The target is UPF0122 protein FD40_GL000774, from Lactobacillaceae: MKIEKNERLTQLFGFYGILLTDIQQQYFSDYYFADLSLAEIAENSSVSRQAIFDNLKRTVKLLEDYEAKLKLAAHFTQIDEGLDVVLAKLEQHELESATTEVRKIKKIIEEN

The starting binder is a nanobody (VHH): QVQLQESGGGLVQAGGSLRLSCAASEHIALGFLMGWFRQAPGKEREFVAAINWGGTSTYYADSVKGRFTISRDNAKRTQYLQMSSLKPEDTAVYYCAAIFPGSRGIRPSLAPYWGQGTQVTVSS

Here is the predicted structure of the unmutated complex.
């Protein structure tokens, strides 16, 4: 029984985890961060493995639904990477190219 | 995958100072704190300090308050732990981590990203 790769989900959890219940946060972190099995989490929580699986599936869907609507992770990544490019171009004294990159970053905010 | 790399550890005399750095290989989601845990031989890993993304909230273990200062430079994806007035009791491996701030406190189980650790040894 496998639930999606955790790197993207870990980043979504970083943006939206505060909106989850304490139990959702705990099960997610037990499974994805602490690498506990569904059986181990179920034993520790005195519930069935199916209950843990269902909770994690709902949590993952909730995180993805938040991102689909809010796009915080996508926008943060695009802006942050764009700013790295701006800094590199400024350090190389490429002012026109840096300005172009700044305009691209502003468009991310305006169009989303 | 995010990788964290510590630097700045070493041997120092009691009363001395060290500055630890931790660089991230890529940007980490805003909701994570960046921080430090430490582990002395035969002991459990314990929380040392953490800072939120904006730098407006800092957290310290009671044992280090007033002696350690955490800061970050988001442009460099780097956080720093300035350690002053060091004591032999501060001797440990120091681990950089990205930590989700759970409602029940700051715990290692809420940290998806860890550095490999840097040794700090404080001699008498």
């Amino acid at each position: 029984m496998k639930i999606e790769k955790n790197e993207r989900l870990t980043q979504l959890f970083g943006f939206y985890g505060i909106l989850l219940t304490d139990i959702q946060q705990q099960y997610f972190s037990d499974y994805y961060f602490a690498d506990l099995s569904l059986a181990e989490i179920a034993e520790n929580s005195s519930v069935s493995r199916q209950a843990i699986f269902d909770n994690l599936k709902r949590t993952v869907k909730l995180l993805e639904d938040y991102e689909a609507k809010l796009k915080l992770a996508a926008h943060f990544t695009q802006i942050d990477e764009g700013l790295d490019v701006v800094l590199a171009k400024l350090e190389q004294h490429e002012l026109e190219s840096a300005t172009t990159e700044v305009r691209k970053i502003k468009k991310i905010i305006e169009e989303n | 995958q995010v990788q964290l790399q510590e630097s700045g550890g070493g041997l120092v005399q009691a009363g001395g100072s060290l500055r630890l750095s931790c660089a991230a290989s890529e940007h980490i989601a805003l909701g994570f704190l960046m921080g430090w845990f430490r582990q002395a031989p035969g002991k459990e890993r314990e929380f040392v300090a953490a800072i939120n993304w904006g730098g407006t909230s800092t957290y310290y273990a009671d044992s280090v308050k007033g002696r350690f200062t955490i800061s970050r430079d988001n442009a460099k994806r780097t956080q720093y732990l300035q350690m002053s007035s060091l004591k032999p009791e501060d001797t440990a491996v120091y681990y950089c981590a990205a930590i989700f701030p759970g409602s029940r406190g700051i715990r290692p189980s809420l940290a998806p990203y860890w550095g490999q650790g840097t040794q700090v040894t404080v001699s008498s």

The site is helical. The target's Phe13, Phe15, Phe33 and Phe76 offer greasy surfaces around Gly14, which has no side chain, while Glu7, Asp22, Asp80 and Asp84 supply negative charge. The binder meets them mostly with its CDR1 and CDR3 loops, helped by Trp53 in CDR2 and Arg77 in the framework. Numbering runs sequentially along each chain, without an antibody scheme.

Every structure and every effect on binding here comes from computation, not experiment. Each mutant is built on, and compared with, the best design so far, called the incumbent. All edits are to the binder.

Applied to the starting binder, p.Leu30Phe, p.Ser103Val and p.Ser109Thr are together predicted to be beneficial, and the mutant becomes the incumbent. In CDR1, Phe30 packs against the target's Phe15 and Phe76 as leucine did, now ring against ring. In CDR3, Val103 trades serine's hydrogen bond to the target's Asp22 for packing, while position 109 remains peripheral. A better aromatic fit is plausible, but no single edit can take the credit.

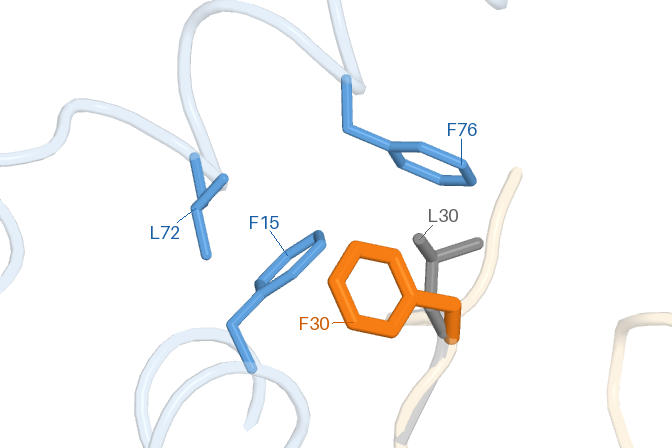
Close-up of p.Leu30Phe near the target's Phe15, Leu72 and Phe76, with the old side chain gray, the new one orange and target residues blue. Here and below, any dashes link polar atoms that lie close in one sampled model; only those that persist from model to model count as bonds in the text.

Applied to the incumbent, p.Leu110Met with p.Pro112Arg strongly disfavors predicted binding. Both lie in CDR3, where Leu110 only grazes the target and Pro112 rests against its Thr10 and Phe33. The mutant cannot be placed reliably. Replacing a compact, rigid ring with a long, charged chain could disturb both packing and loop shape.

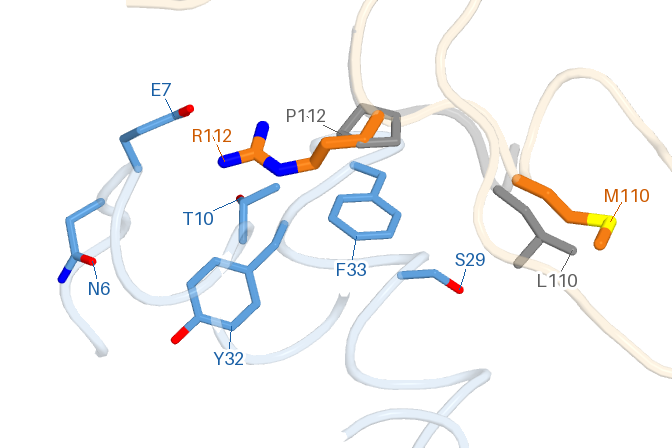
Edits p.Pro112Arg and p.Leu110Met, laid onto the earlier pose near the target's Thr10, Ser29 and Phe33.

Combining p.Ala29Pro, p.Ala111Val and p.Pro112Arg gives what is expected to be a much worse binder. In the incumbent's CDR1, Ala29 hydrogen-bonds through its backbone to the target's Gln11 and nestles against Gln11, Gly14 and Phe15; Ala111 in CDR3 just brushes Phe33. With both loops altered and no dependable pose, the cause is unresolved.

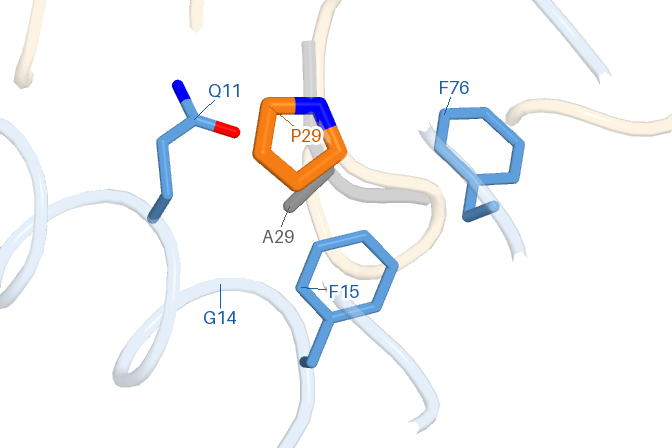
Edit p.Ala29Pro, laid onto the earlier pose near the target's Gln11, Gly14 and Phe15.

The pair p.Ala111Val and p.Pro112Arg renders the binder far less potent in the prediction. Again no convincing pose emerges, even with Ala29 intact. Arg112 is common to these three setbacks, suggesting that the target's Thr10 and Phe33 suit proline better, although that edit is never tested alone.

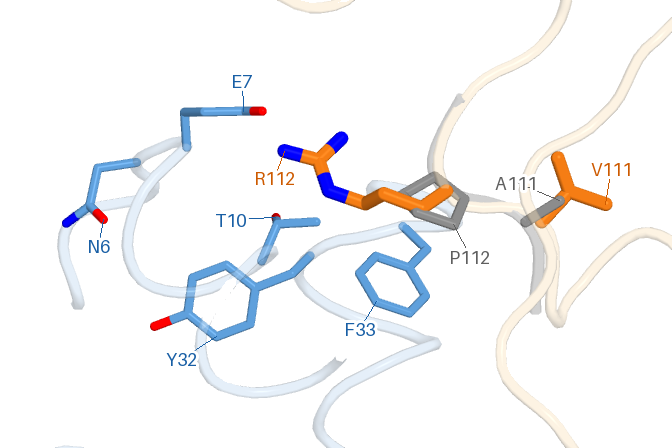
Edits p.Pro112Arg and p.Ala111Val, laid onto the earlier pose near the target's Thr10, Tyr32 and Phe33.

Together, p.Ala29Val, p.Gly31Arg and p.Thr109Asn are predicted to be highly detrimental. The incumbent's Gly31, in CDR1, forms a backbone-to-backbone hydrogen bond with the target's Gly14, an approach that probably leaves little room for arginine. Valine adds bulk nearby, while Thr109 has little contact to lose. The mutant has no reliable pose to show which edit matters.

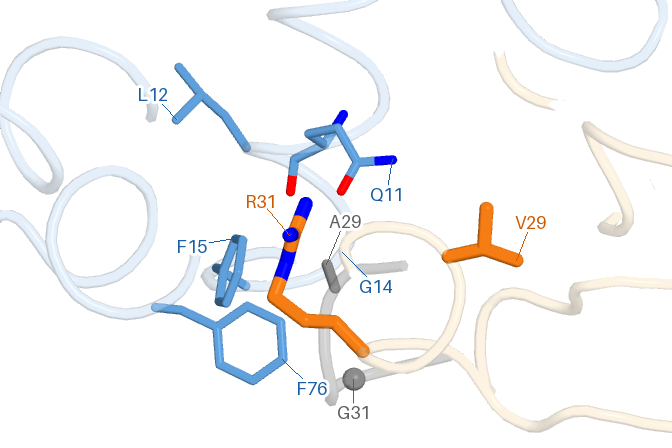
Edits p.Gly31Arg and p.Ala29Val, laid onto the earlier pose near the target's Gln11, Gly14 and Phe15.

On its own, p.Ala29Pro disfavors binding in the model. Pro29 still packs against the target's Gln11 and Phe15, but loses the Gly14 contact and the hydrogen bond to Gln11, consistent with proline having no backbone NH to donate. New packing between the binder's Phe100 and the target's Ile18 apparently does not compensate.

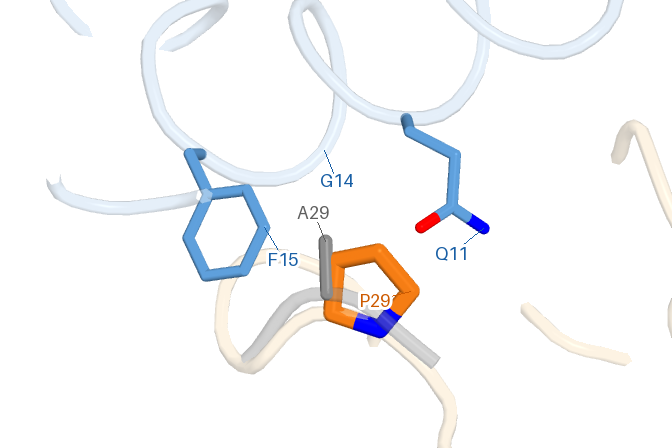
Close-up of p.Ala29Pro with the target's Gln11, Gly14 and Phe15.

With p.Leu110Met alone, the binder is expected to be better, and this mutant becomes the incumbent. Leucine only skimmed the target's Ser29 and Phe33, whereas methionine packs against Ser29. Its longer, unbranched chain probably reaches that surface more easily. This also strengthens the suspicion that Arg112 spoiled their earlier pairing.

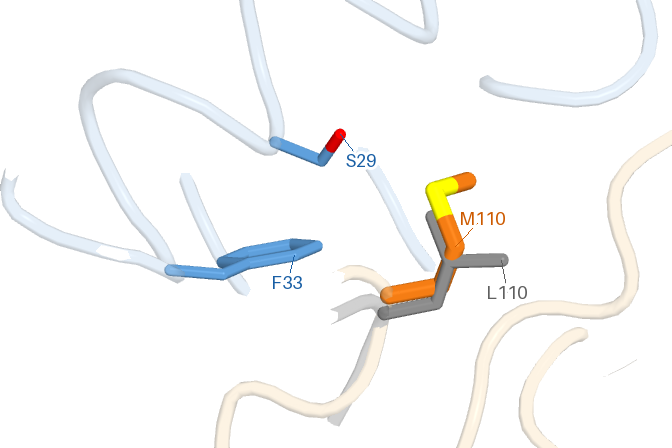
Close-up of p.Leu110Met with the target's Ser29 and Phe33.

Edits p.Ile99Val and p.Val103Tyr render the binder more potent by computation, and both are carried forward. Position 99, in CDR3, has no lasting target contact before or after. Tyr103 packs against the target's Asp22 as valine did, and its broad ring and polar hydroxyl may suit this charged edge better. An indirect contribution from Val99 remains possible.

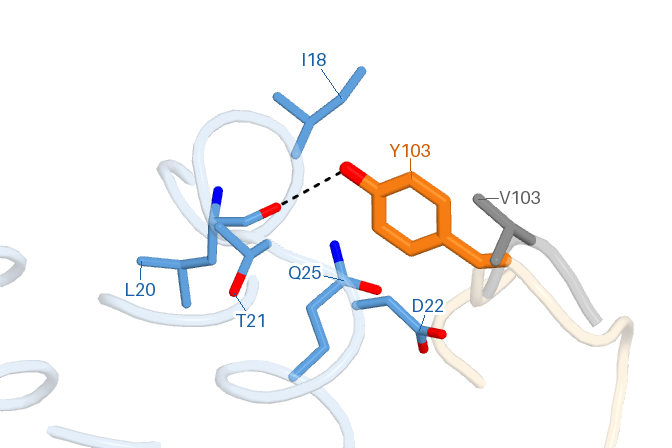
Close-up of p.Val103Tyr with the target's Ile18, Asp22 and Gln25.

Applied to this binder, p.Arg104Asn and p.Tyr113Arg are predicted to be severely detrimental. In the incumbent's CDR3, Arg104 forms a salt bridge with the target's Asp22 and a hydrogen bond with Gln26. Tyr113 hydrogen-bonds to the target's Glu7 and Gln11 and packs against Glu7 and Thr10. The mutant sits differently, with neither replacement keeping a stable contact. Asparagine lacks arginine's charge and reach, and arginine lacks tyrosine's ring; either loss could matter.

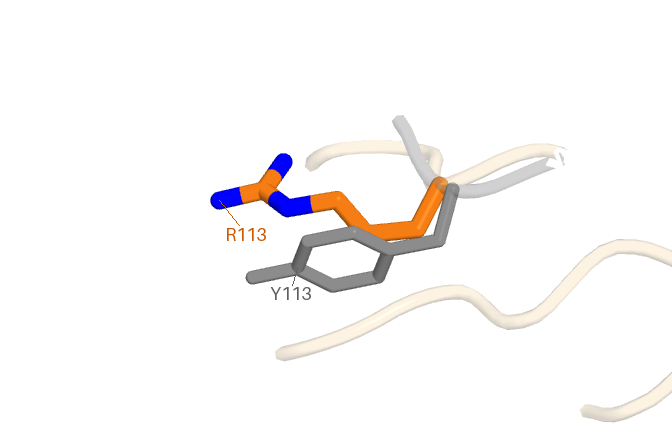
Edit p.Tyr113Arg, with the old binder laid onto the new pose and no target residue close enough to draw.

Applied to the incumbent, the set p.His27Phe, p.Phe32Leu and p.Tyr113Trp heavily disfavors modelled binding. His27, in CDR1, lies against the target's Phe76 and hydrogen-bonds to Thr77 and Asp80, bonds a phenylalanine side chain cannot make. Leucine removes the ring that Phe32 sets against the target's Phe13, Gly14 and Phe33, and tryptophan removes Tyr113's hydroxyl. No trustworthy pose separates these possible costs.

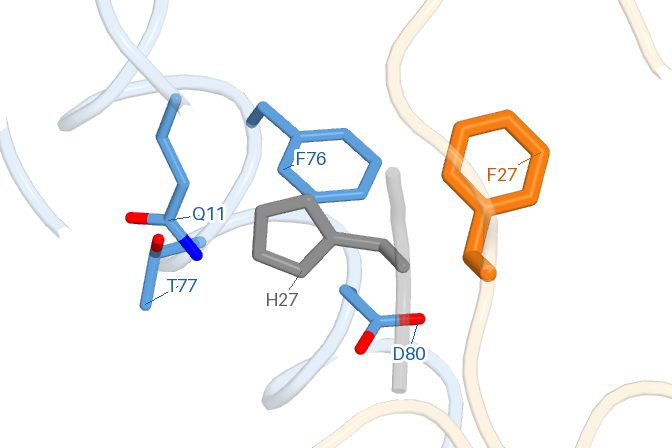
Close-up of p.His27Phe with the target's Phe76, Thr77 and Asp80.

The single edit p.Gly31Asp yields a predicted binder that is much worse. The model finds no credible pose, and this time position 31 alone is responsible. As with arginine, the likely problem is fitting a side chain where the binder's backbone meets the target's Gly14. That both charges fare badly fits a shortage of space.

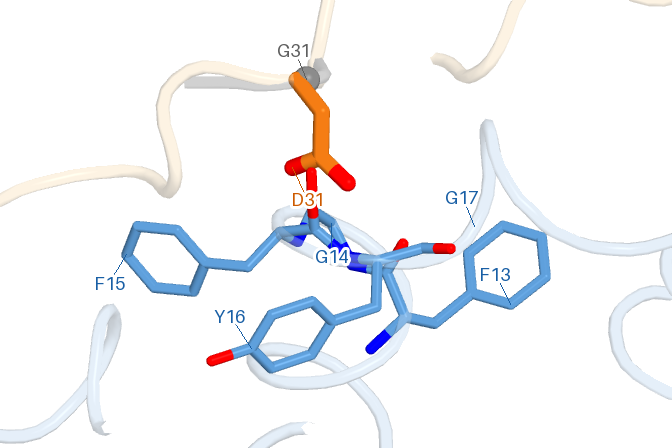
Edit p.Gly31Asp, laid onto the earlier pose near the target's Phe13, Gly14 and Phe15.

Edit p.Phe32Trp renders the binder far less potent in the calculation. Trp32 keeps phenylalanine's contacts with the target's Phe13, Gly14 and Phe33 and adds Thr10. However, the binder's Ala29 and Tyr113 both lose their hydrogen bonds to the target's Gln11, and Ala29 stops packing against it. The larger ring seems to pry its neighbours away, so a local gain can cost more elsewhere.

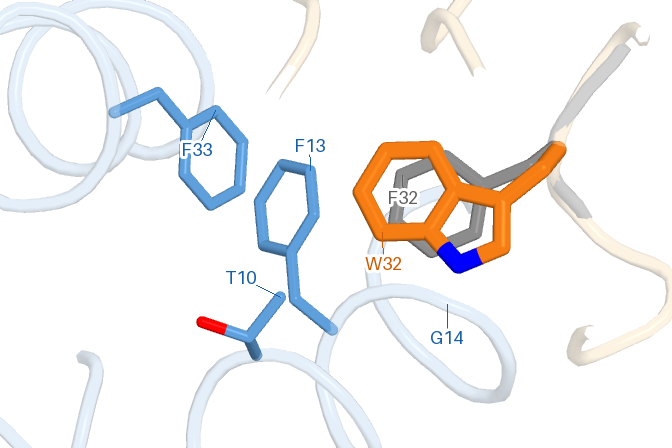
Close-up of p.Phe32Trp with the target's Thr10, Phe13, Gly14 and Phe33.

Jointly, p.Ile28Tyr and p.Ala29Leu are predicted to be very detrimental. The pose changes: position 28, formerly in glancing contact with the target's Gln11 and Phe76, now packs against Phe13, Gly17, Ile18 and Gln25, the patch that the binder's Phe100 occupies in the incumbent. Leu29 holds none of alanine's contacts. The added bulk may not fit CDR1's original seat.

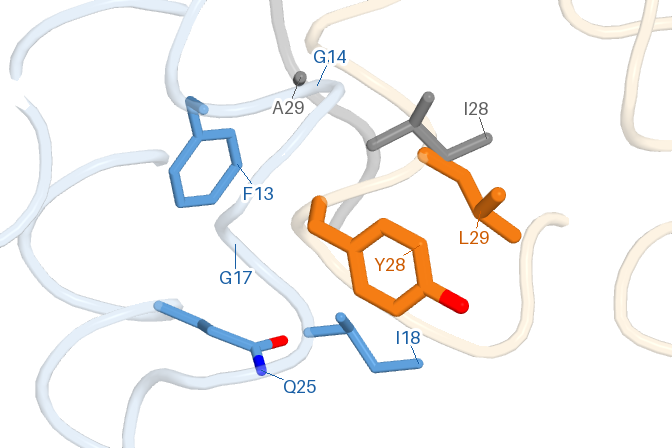
Edits p.Ile28Tyr and p.Ala29Leu, with the old binder laid onto the new pose near the target's Phe13, Gly17, Ile18 and Gln25.

The trio p.Phe100Thr, p.Tyr103Arg and p.Tyr113Arg sharply disfavors predicted binding. It strips three aromatic rings from CDR3, and the pose becomes uncertain. Threonine is probably too small to cover Phe100's patch. Arginines might seem good partners for the target's Asp22 and Glu7, but complementary charge does not rescue this combination.

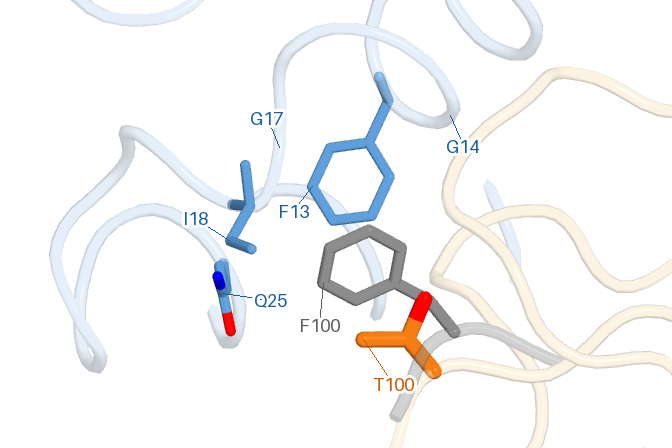
Edit p.Phe100Thr, laid onto the earlier pose near the target's Phe13, Gly17, Ile18 and Gln25.

Tried on the present incumbent, p.Ala29Pro is computed to be a roughly neutral change, and it is not kept. Pro29 again lacks the bond to the target's Gln11 and now only grazes Thr10. The binder also loses its Gly31 backbone bond, Trp53's packing on the target's Phe76 and Arg77's salt bridge to Asp84. In exchange, its Gln1 and Phe100 pack against the target's Glu7 and Gly14, respectively, and Tyr103 hydrogen-bonds to the backbone of Ile18. These gains may offset the losses: an edit's effect can depend on its background.

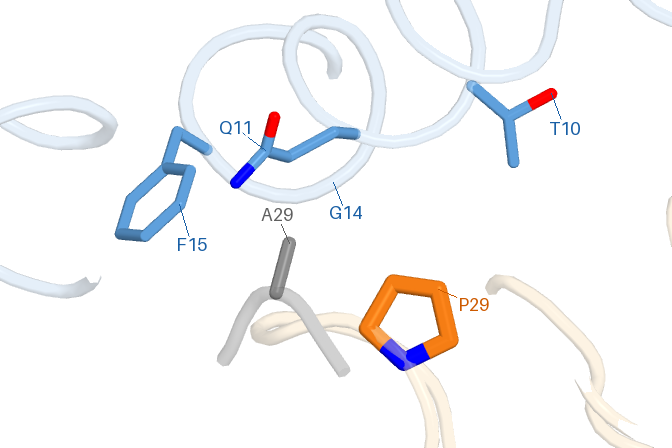
Close-up of p.Ala29Pro with the target's Thr10, Gln11, Gly14 and Phe15.

Edits p.His27Gln, p.Phe30Trp and p.Met110Gln render the binder much less potent, as modelled. Glutamine can hydrogen-bond but lacks His27's ring, tryptophan may crowd the target's Phe15, and Gln110 makes the contact with the target's Ser29 more polar. Without a reliable pose, these remain guesses.

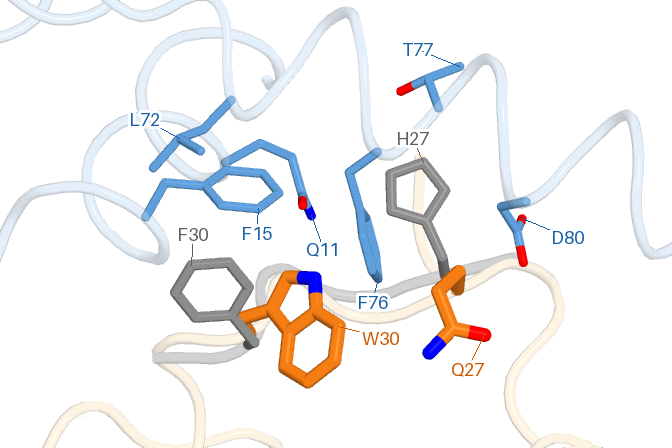
Edits p.Phe30Trp and p.His27Gln, laid onto the earlier pose near the target's Phe15, Phe76, Thr77 and Asp80.

Applied to the incumbent, p.His27Tyr with p.Ile28Glu is predicted to be strongly detrimental, leaving no well-defined pose. Tyrosine's longer reach may not reproduce histidine's bonds to the target's Thr77 and Asp80, and Glu28 brings negative charge toward an already acidic region. Neither effect is isolated.

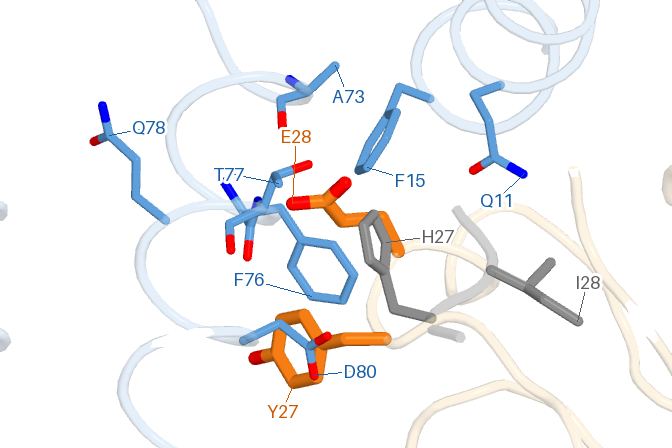
Edits p.His27Tyr and p.Ile28Glu, laid onto the earlier pose near the target's Gln11, Phe76, Thr77 and Asp80.

The best design overall carries p.Leu30Phe, p.Ile99Val, p.Ser103Tyr, p.Ser109Thr and p.Leu110Met. Its interface is modelled with confidence, and its predicted binding is far better than the starting binder's.

Its sequence is: QVQLQESGGGLVQAGGSLRLSCAASEHIAFGFLMGWFRQAPGKEREFVAAINWGGTSTYYADSVKGRFTISRDNAKRTQYLQMSSLKPEDTAVYYCAAVFPGYRGIRPTMAPYWGQGTQVTVSS

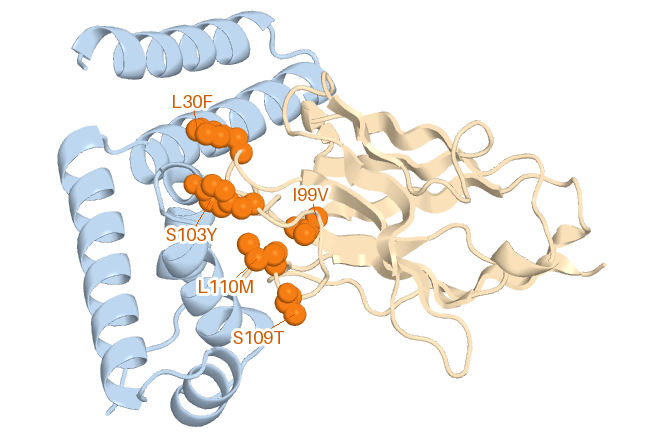
The whole final complex, with the target pale blue, the binder pale orange and side chains that differ from the start as orange spheres.

For this target, the predictions favor a close-fitting CDR1: glycine at 31 against the target's Gly14, alanine at 29 bonding to Gln11, and phenylalanines at 30 and 32 against Phe15 and Phe13/Phe33, respectively. Histidine at 27 supplies both a ring and hydrogen bonds near the target's Phe76, Thr77 and Asp80, though its replacements are only tested alongside other edits. The binder's Trp53 also covers Phe76, and its Arg77 pairs with Asp80 and Asp84.

In CDR3, the favored design has Phe100 on the target's Phe13–Ile18 patch, Tyr103 and positively charged Arg104 at Asp22, flexible Met110 at Ser29, compact Pro112 at Thr10 and Phe33, and Tyr113 bonding to Glu7 and Gln11. The predictions argue most directly against a charged side chain at 31 and tryptophan at 32, and find no gain from proline at 29. Combined edits also caution against bulk at 29, arginine at 112 or 113, and removing the aromatic rings. They favor preserving the tight centre and refining the packing around it.